Minibinder design against TrbM from Halomonadaceae

The site on the TrbM protein from Halomonadaceae posed a problem of mixed chemistry. It was a largely helical surface on which acidic side chains lay among leucines, tyrosines and a methionine. A partner had to cover the nonpolar groups without burying carboxylates unpaired, since these are costly to strip of water.

Target sequence: MRFFILIAGLFAAPFAMGQDLPRYDPEAYCQADTDSNSLYNLCIDDEQHYYDALRQRWSDVPADIKRYCIDDNQAGTGRPSYSMLELCISDEVDAAENESSFSFD

Starting binder, 86 residues: DDKKKDILILAANKVAKILRKKSGRKSIRNVEKVVDQFVDRYGNPKLEEAVEKKVSNFSDSGVSPEAIEAFVEKLLEIIEEFMEED

A model of the two together, with the target as the first chain:
Amino acid sequence: MRFFILIAGLFAAPFAMGQDLPRYDPEAYCQADTDSNSLYNLCIDDEQHYYDALRQRWSDVPADIKRYCIDDNQAGTGRPSYSMLELCISDEVDAAENESSFSFD
Amino acid sequence: DDKKKDILILAANKVAKILRKKSGRKSIRNVEKVVDQFVDRYGNPKLEEAVEKKVSNFSDSGVSPEAIEAFVEKLLEIIEEFMEED
Repeated sequence: MRFFILIAGLFAAPFAMGQDLPRYDPEAYCQADTDSNSLYNLCIDDEQHYYDALRQRWSDVPADIKRYCIDDNQAGTGRPSYSMLELCISDEVDAAENESSFSFD
Repeated sequence: DDKKKDILILAANKVAKILRKKSGRKSIRNVEKVVDQFVDRYGNPKLEEAVEKKVSNFSDSGVSPEAIEAFVEKLLEIIEEFMEED
């Protein structure tokens, strides 16, 4: 393994900042969960709303939370979605900001 | 009317997904967050309070498909009642 491993370390700098916002398929997600055009449209609008919210905050989300919520969203039943990803992100960020501590005192 | 029904179905689908994940306090917290999101976009403050109270009365410690369906059905009834215009 020559000089390429050292360059891989430099290329890993983006990974230290965390993953990029995933590119899901909201049309496939909403098609699977809805059985009417009106519900499908509402589902798509909901996905657009949470995608936009995620785009605005993504750079501020800690890398470990990004990894956890992406894996959680992918491992769930059905297709991954931006609405469920945003739910996980918001919950984990709130938990991190309200950190609990244990004491024997 | 039909839009309000679709909103309730969308919310119920999210709640069902949350409740099928076995995570007691996290599941309750996530349902409350979904209710907050839907109240913020479509509803009113009384809906949020009523649903939060009903969610707190349900335990996910004995989570079964029947319990999940019953909870989702009851949640849909509560949301529909409070989203009616008077």

All structures and effects on binding were computed, and none was measured.

At the start, binder helix 1 ran past target L39, L42, D46 and M84, while helix 2 faced target Y50, L87 and the acids D91, E92 and D94. Each trial made one or more swaps in the parent, the best design up to that point, and was compared with it. Swaps always refer to the binder, and they were carried forward only when they produced a new parent.

Trial 1. With I7E and K14H in helix 1 and Q37Y in helix 2, predicted affinity fell sharply. In the parent, I7 lay against target L42, K14 paired with target D46 and touched M84, and Q37 hydrogen-bonded to target Y50 and E86. The variant could not be placed reliably, so its contacts were unknown. An acid facing leucine, a mostly neutral histidine facing aspartate and a bulky ring replacing an amide were all plausible liabilities.

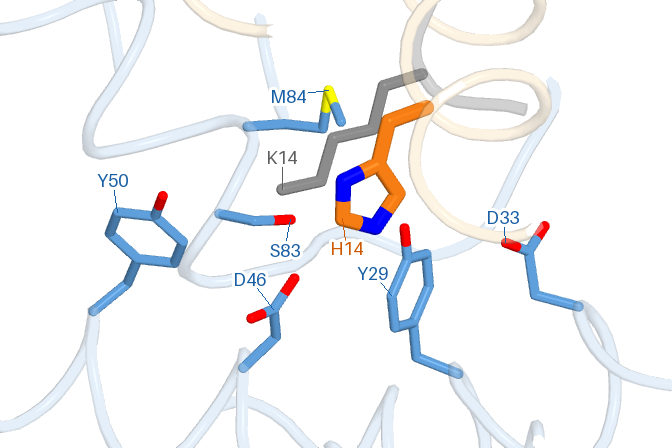
K14H near target D46 and M84, with the old side chain in gray, the new one in orange and target residues in blue. Throughout, dashed lines are the polar contacts of just the one model drawn; the text follows the consensus of the predictions, so the two can differ.

Trial 2. R29K, in helix 2: predicted binding deteriorated relative to the parent. R29 had rested against target D91 and formed a salt bridge with it, whereas lysine only grazed that residue. Because this lone swap preserved the charge, the result suggested that arginine's reach and broad guanidinium group mattered here.

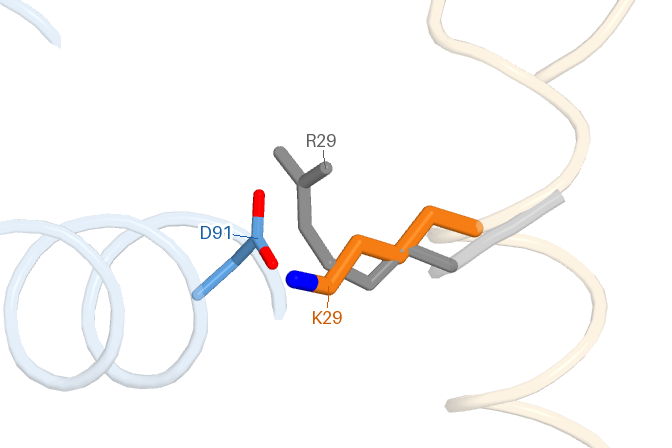
R29K beside target D91.

Trial 3. Helix 2 was modified through R29N, Q37M and Y42L, and predicted affinity dropped steeply. No dependable complex emerged. Asparagine could not reproduce the salt bridge from R29 to target D91, and methionine lacked the amide that Q37 offered to target Y50 and E86. Binder Y42 had only brushed target L42. The share of each swap was unresolved.

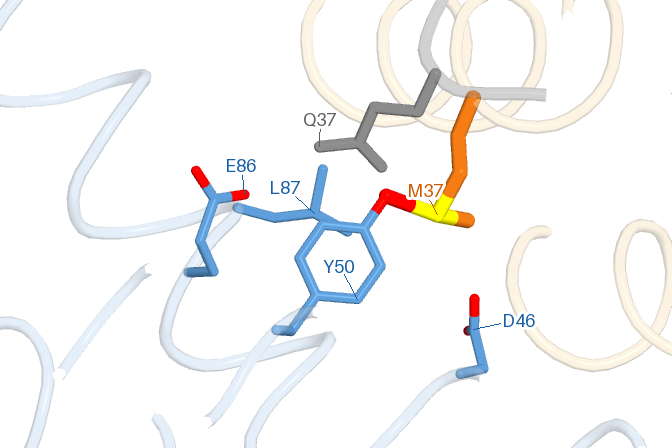
Q37M among target D46, Y50, E86 and L87.

Trial 4. With I18V in helix 1 and K33E in helix 2, computed affinity fell a long way. Both original residues had contacted target L87, and K33 also lay along target S90 and D91 and paired with D94. The variant's position on the target was uncertain. Repulsion between glutamate and those acids was a likely cause, although the shorter valine could have contributed.

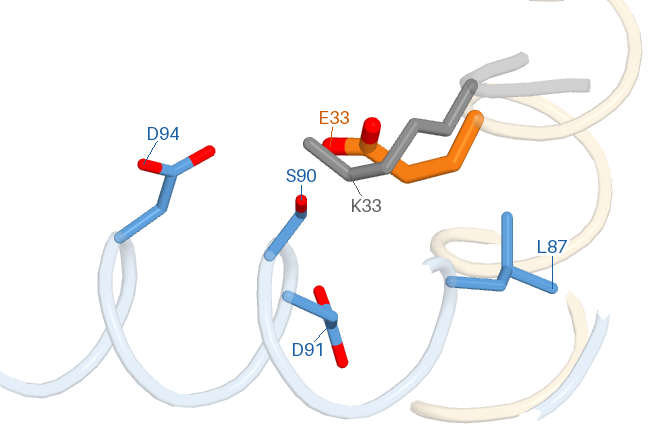
K33E near target L87, S90, D91 and D94.

Trial 5. N13K in helix 1, with N30R and K33T in helix 2: modelled binding weakened. K13 made fuller contact with target D33 than asparagine had. R30 left target L87 to touch C88 and form salt bridges with D72 and D91. T33 still met target L87 but lost S90, D91 and the pairing with D94. New ion pairs thus did not guarantee a gain, perhaps because they failed to replace what the long lysine had supplied.

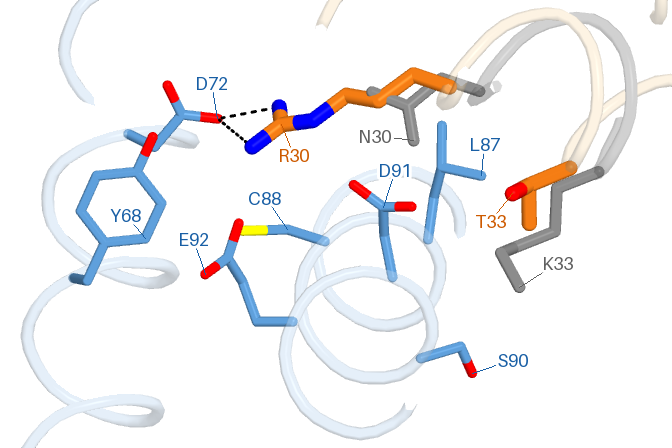
N30R and K33T with target D72, L87, C88, D91 and D94's neighbours S90 and E92.

Trial 6. The binder received K14R in helix 1 and Y42K in helix 2, and its predicted affinity fell sharply. No trustworthy arrangement of the chains was found. Arginine retained the charge that K14 presented to target D46, but its wider tip may have fitted poorly beside target M84. Alternatively, losing the ring of binder Y42, which only skimmed target L42, may have disturbed the binder itself.

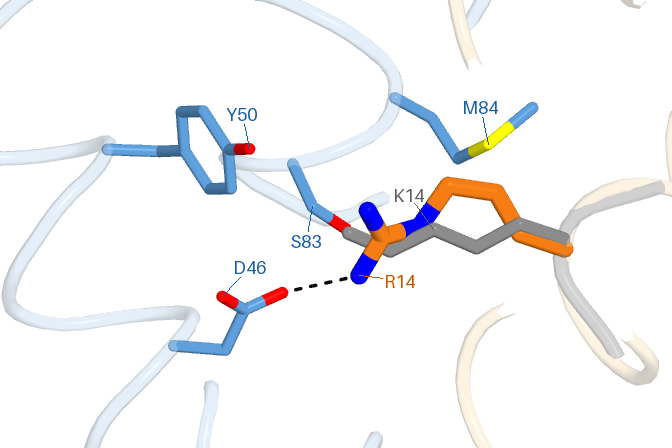
K14R among target D46, Y50, S83 and M84.

Trial 7. With A11Y in helix 1, predicted affinity rose, and this design became the parent. Alanine had made no consistent target contact, and tyrosine only just reached target D46. The larger changes lay elsewhere. Binder Q37 now hydrogen-bonded to target Y50 through its backbone instead of its side chain, bonded to the backbone of target S83 and settled against L87, which binder I18 released. The added ring seemed to act indirectly, by adjusting how helix 2 was seated.

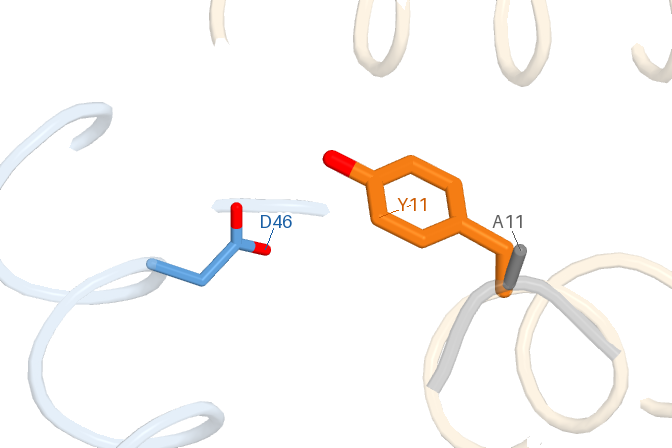
A11Y beside target D46.

Trial 8. V34L in helix 2 and I79A in helix 4: predicted binding deteriorated greatly. Leucine touched target L87 as valine had, and position 79 stayed clear of the target. However, binder Q37 lost its newly acquired contacts with target Y50, S83 and L87, while I18 returned to L87. The larger leucine may have displaced helix 2, or alanine may have loosened the binder's fold.

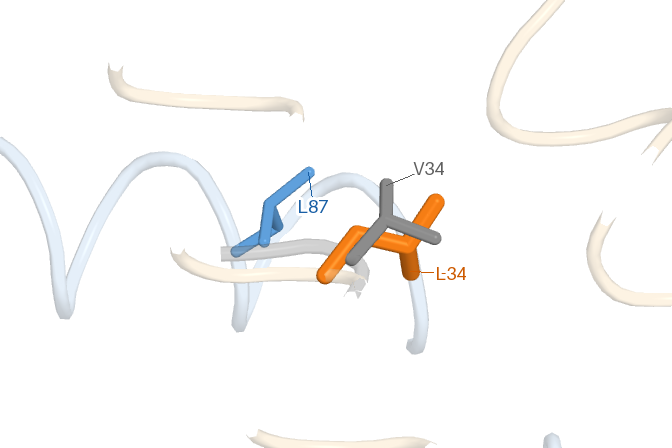
V34L beside target L87.

Trial 9. V34L was combined with A16E in helix 1, and expected affinity fell heavily. Position 16 had no stable contact with the target, and L34 still met target L87. Binder K14, I18 and R41 picked up contacts, but the K22 salt bridge to target D72, the K33 contact with D91 and the Q37 backbone bond to Y50 disappeared. A repeat loss with V34L suggested that the space beside target L87 suited the smaller valine, though the swap was never tested alone.

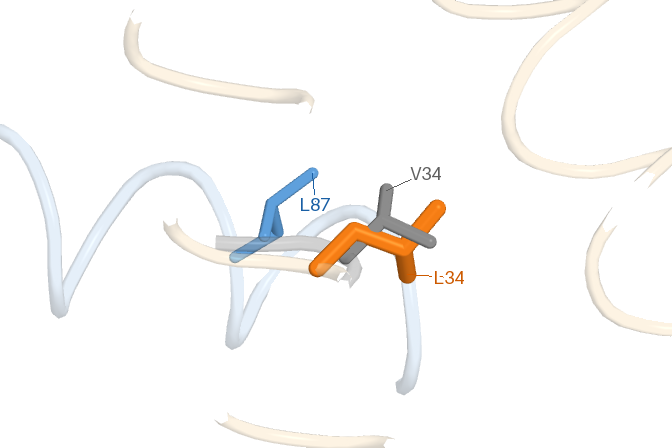
V34L and target L87 in the variant that also carried A16E.

Trial 10. With R20A in helix 1 and K33R in helix 2, predicted affinity fell. Alanine gave up the glancing contact of R20 with target T77. R33 kept lysine's contacts with target L87 and D91 and its salt bridge to D94, against which it now also packed. These contacts did not explain the loss, although removing a positive charge near an acidic target might have played a part.

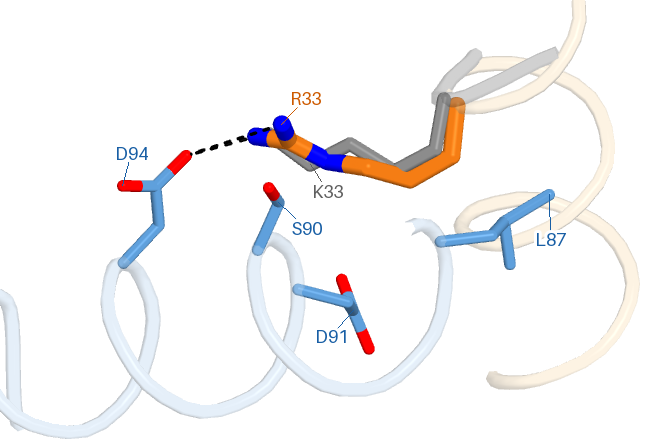
K33R near target L87, S90, D91 and D94.

Trial 11. K33R and Y42L, both in helix 2: computed binding was much poorer than the parent's. R33 stayed paired with target D94 but shifted from D91 to S90, and the new leucine lost tyrosine's light touch on target L42. Binder Y11 gained a hydrogen bond to target D46, yet K22 lost target D72, and Q37 reverted to its side-chain bond with Y50 and released S83. Binder Y42 may have supported the docking geometry more than its faint contact implied.

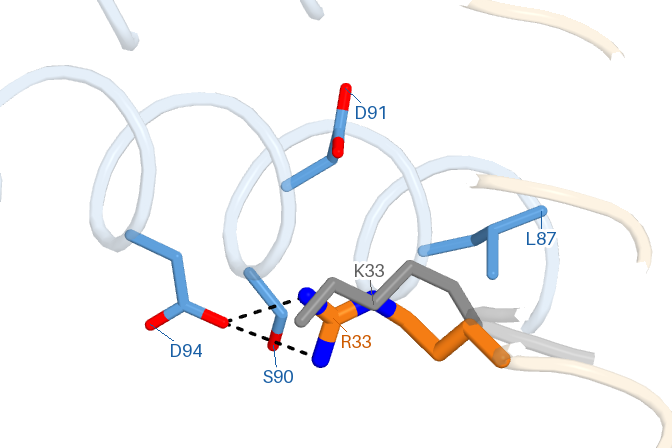
K33R with target L87, S90, D91 and D94 in the variant that also carried Y42L.

Trial 12. The binder was changed through D2K and V15M in helix 1 and N30L in helix 2, and its predicted affinity rose, making this the new parent. K2 came within grazing distance of target S36 and S38, and position 15 remained out of contact. L30 lay against target D91, whereas asparagine had met L87, and binder K33 also left L87. A more favorable charge or the better helix-forming tendency of methionine and leucine could have helped, but no single swap could be credited.

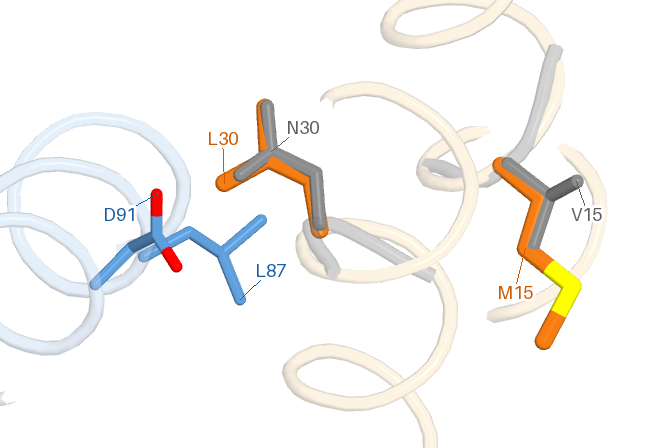
N30L and V15M, with target L87 and D91.

Trial 13. With K14I in helix 1, K22E in the following loop and D40L in helix 2, modelled affinity fell sharply. I14 lost the salt bridge to target D46 and the packing on M84, only skimming D46 and L87. E22 put a negative charge beside target D72, formerly lysine's partner. L40 lost aspartate's hydrogen bonds to target H49 and Y50. Binder K26 also parted from target D91 and E92, and a few new contacts apparently could not offset so much lost polar pairing.

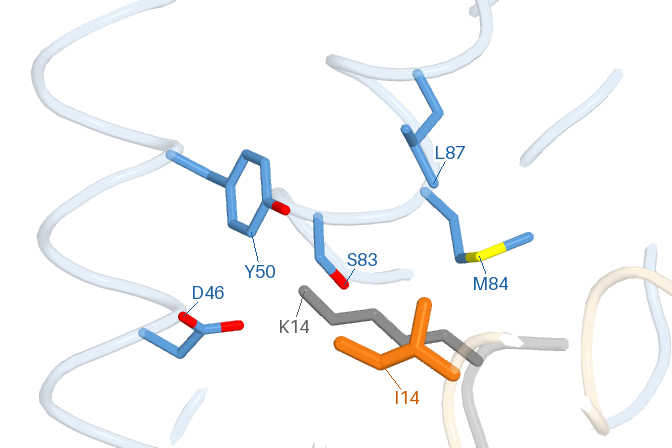
K14I among target D46, Y50, S83, M84 and L87.

Trial 14. A70K, in helix 4: predicted binding held about steady, and the parent was retained. Neither residue engaged the target. An extra positive charge at this remote position brought no evident benefit, despite the target's acidity.

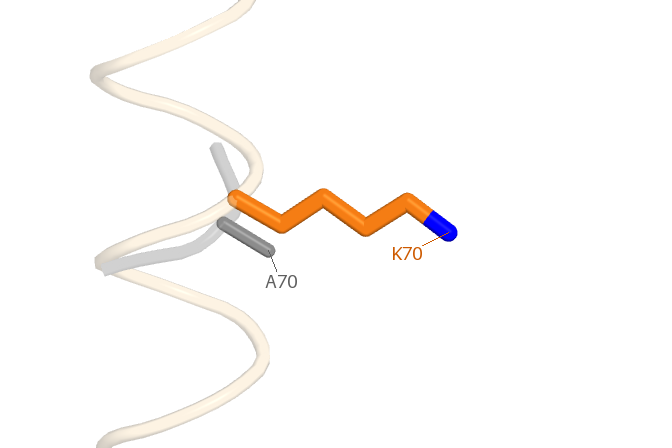
A70K, with no target residue close enough to be drawn.

Trial 15. The swaps were D60K in helix 3 and D86Q at the binder's C-terminus, and predicted affinity rose, so both passed into the parent. Neither position contacted the target before or after, leaving no direct structural explanation. Removing acids may have eased long-range repulsion or steadied the binder, though trial 14 had shown that a more positive charge was not always enough.

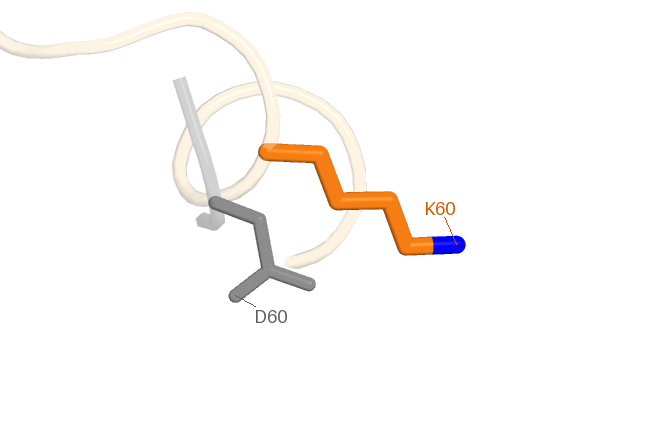
D60K, with no target residue near enough to be shown.

Trial 16. With K26R and R41A in helix 2, computed affinity dropped steeply. K26 had bridged target D91 and E92, but arginine turned to D72 instead. Alanine gave up both the salt bridge from R41 to target D46 and its packing on H49. Binder Q37 again lost its backbone bond to target Y50 and its link to S83. Changing anchors at both ends of helix 2 probably unseated it.

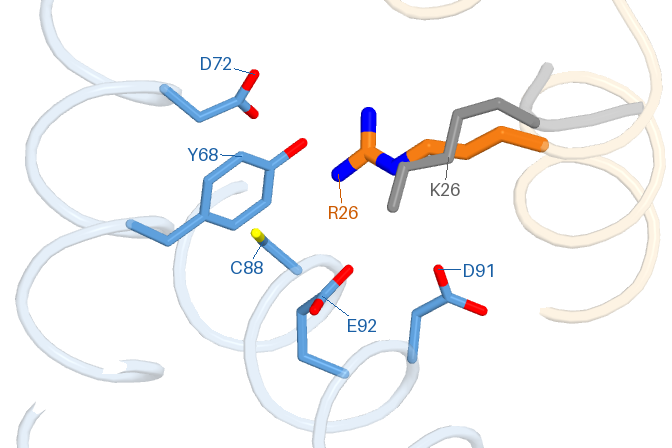
K26R among target Y68, D72, C88, D91 and E92.

Trial 17. K14L and K17Y in helix 1, with Q37W in helix 2: predicted binding deteriorated severely. The complex could not be modelled with confidence. The lysines had paired with target D46 and D33, respectively, while lying against M84, and K17 also covered target Y29. Their replacements offered bulk without charge, and tryptophan was unlikely to reproduce the bonds from Q37 to target S83 and E86.

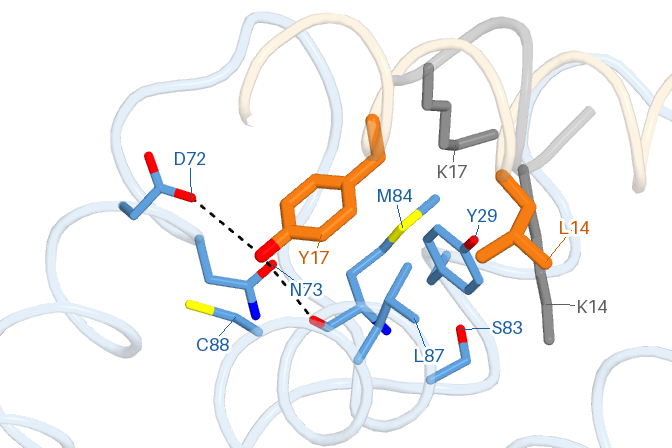
K17Y and K14L near target Y29, S83, M84 and L87.

Trial 18. The binder took K33R and V35A in helix 2 and V72A in helix 4, and its predicted affinity held roughly steady, leaving the parent in place. R33 kept lysine's contacts, packed on target D94 and added a salt bridge to D91. Neither alanine reached the target. Small gains elsewhere came with loss of the bond from binder D40 to target Y50. Arginine was therefore tolerable at position 33 in this setting, which suggested that its companion swaps, or the different parent, mattered in trials 10 and 11.

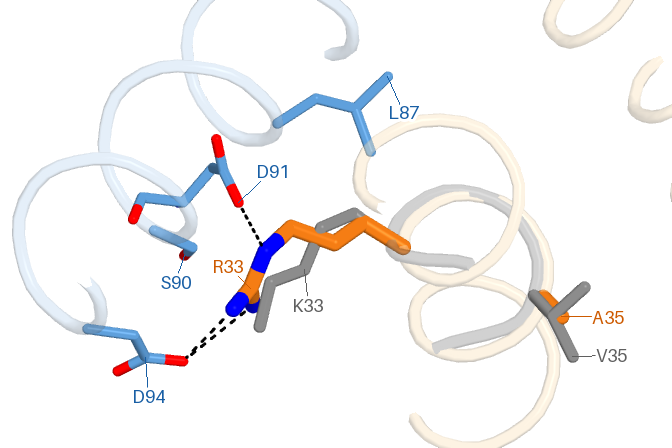
K33R and V35A, with target L87, S90, D91 and D94.

Trial 19. With D6M in helix 1 and K33L and Q37W in helix 2, predicted affinity fell greatly. M6 lay against target L39 and L42 but lost aspartate's hydrogen bond to S38. L33 touched target L87 and D91 without pairing with D94. W37 covered target Y50, E86 and L87 but made none of glutamine's hydrogen bonds. Binder D40 also lost its bond to target H49. Added nonpolar contact appeared to be a poor exchange for these polar interactions.

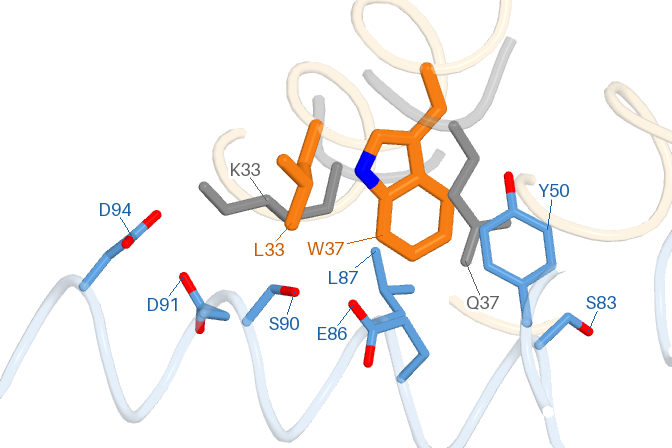
Q37W and K33L among target Y50, S83, E86, L87, D91 and D94.

The best design overall came from trial 15 and carried D2K, A11Y, V15M, N30L, D60K and D86Q. Its interface was modelled with confidence, and its predicted binding was far better than that of the start.

Final binder sequence: DKKKKDILILYANKMAKILRKKSGRKSIRLVEKVVDQFVDRYGNPKLEEAVEKKVSNFSKSGVSPEAIEAFVEKLLEIIEEFMEEQ

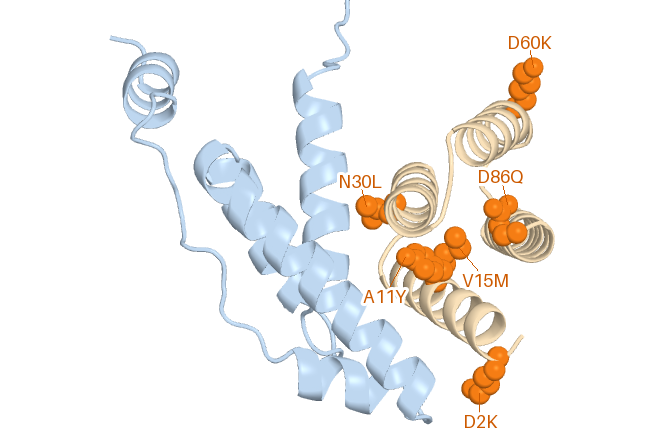
The whole final complex, with the target in pale blue, the binder in pale orange and side chains that differ from the start as orange spheres.

The predictions favored keeping the polar framework and making changes around it. On helix 1, binder I7, I9 and L10 covered target L39 and L42, and D6 bonded to target S38. Long basic side chains met the target's acids: K14 and R41 at D46, K17 at D33, K21 and K22 at D72, K26 at D91 and E92, R29 at D91, and K33 at D94. Arginine was preferred to lysine at position 29, while position 33 could accommodate either. On helix 2, the models also favored a compact valine at 34 against target L87, glutamine at 37 among target Y50, S83 and E86, and aspartate at 40 beside target H49 and Y50. Tyrosine at 11 helped by itself, whereas leucine at 30 and the removal of peripheral acids helped only as parts of tested groups.

The predictions disfavored acids facing the target's carboxylates, nonpolar replacements for paired polar residues, and extra bulk at positions 34 and 37. Every variant that replaced binder K14, Q37 or Y42 fared much worse, although each also carried other swaps.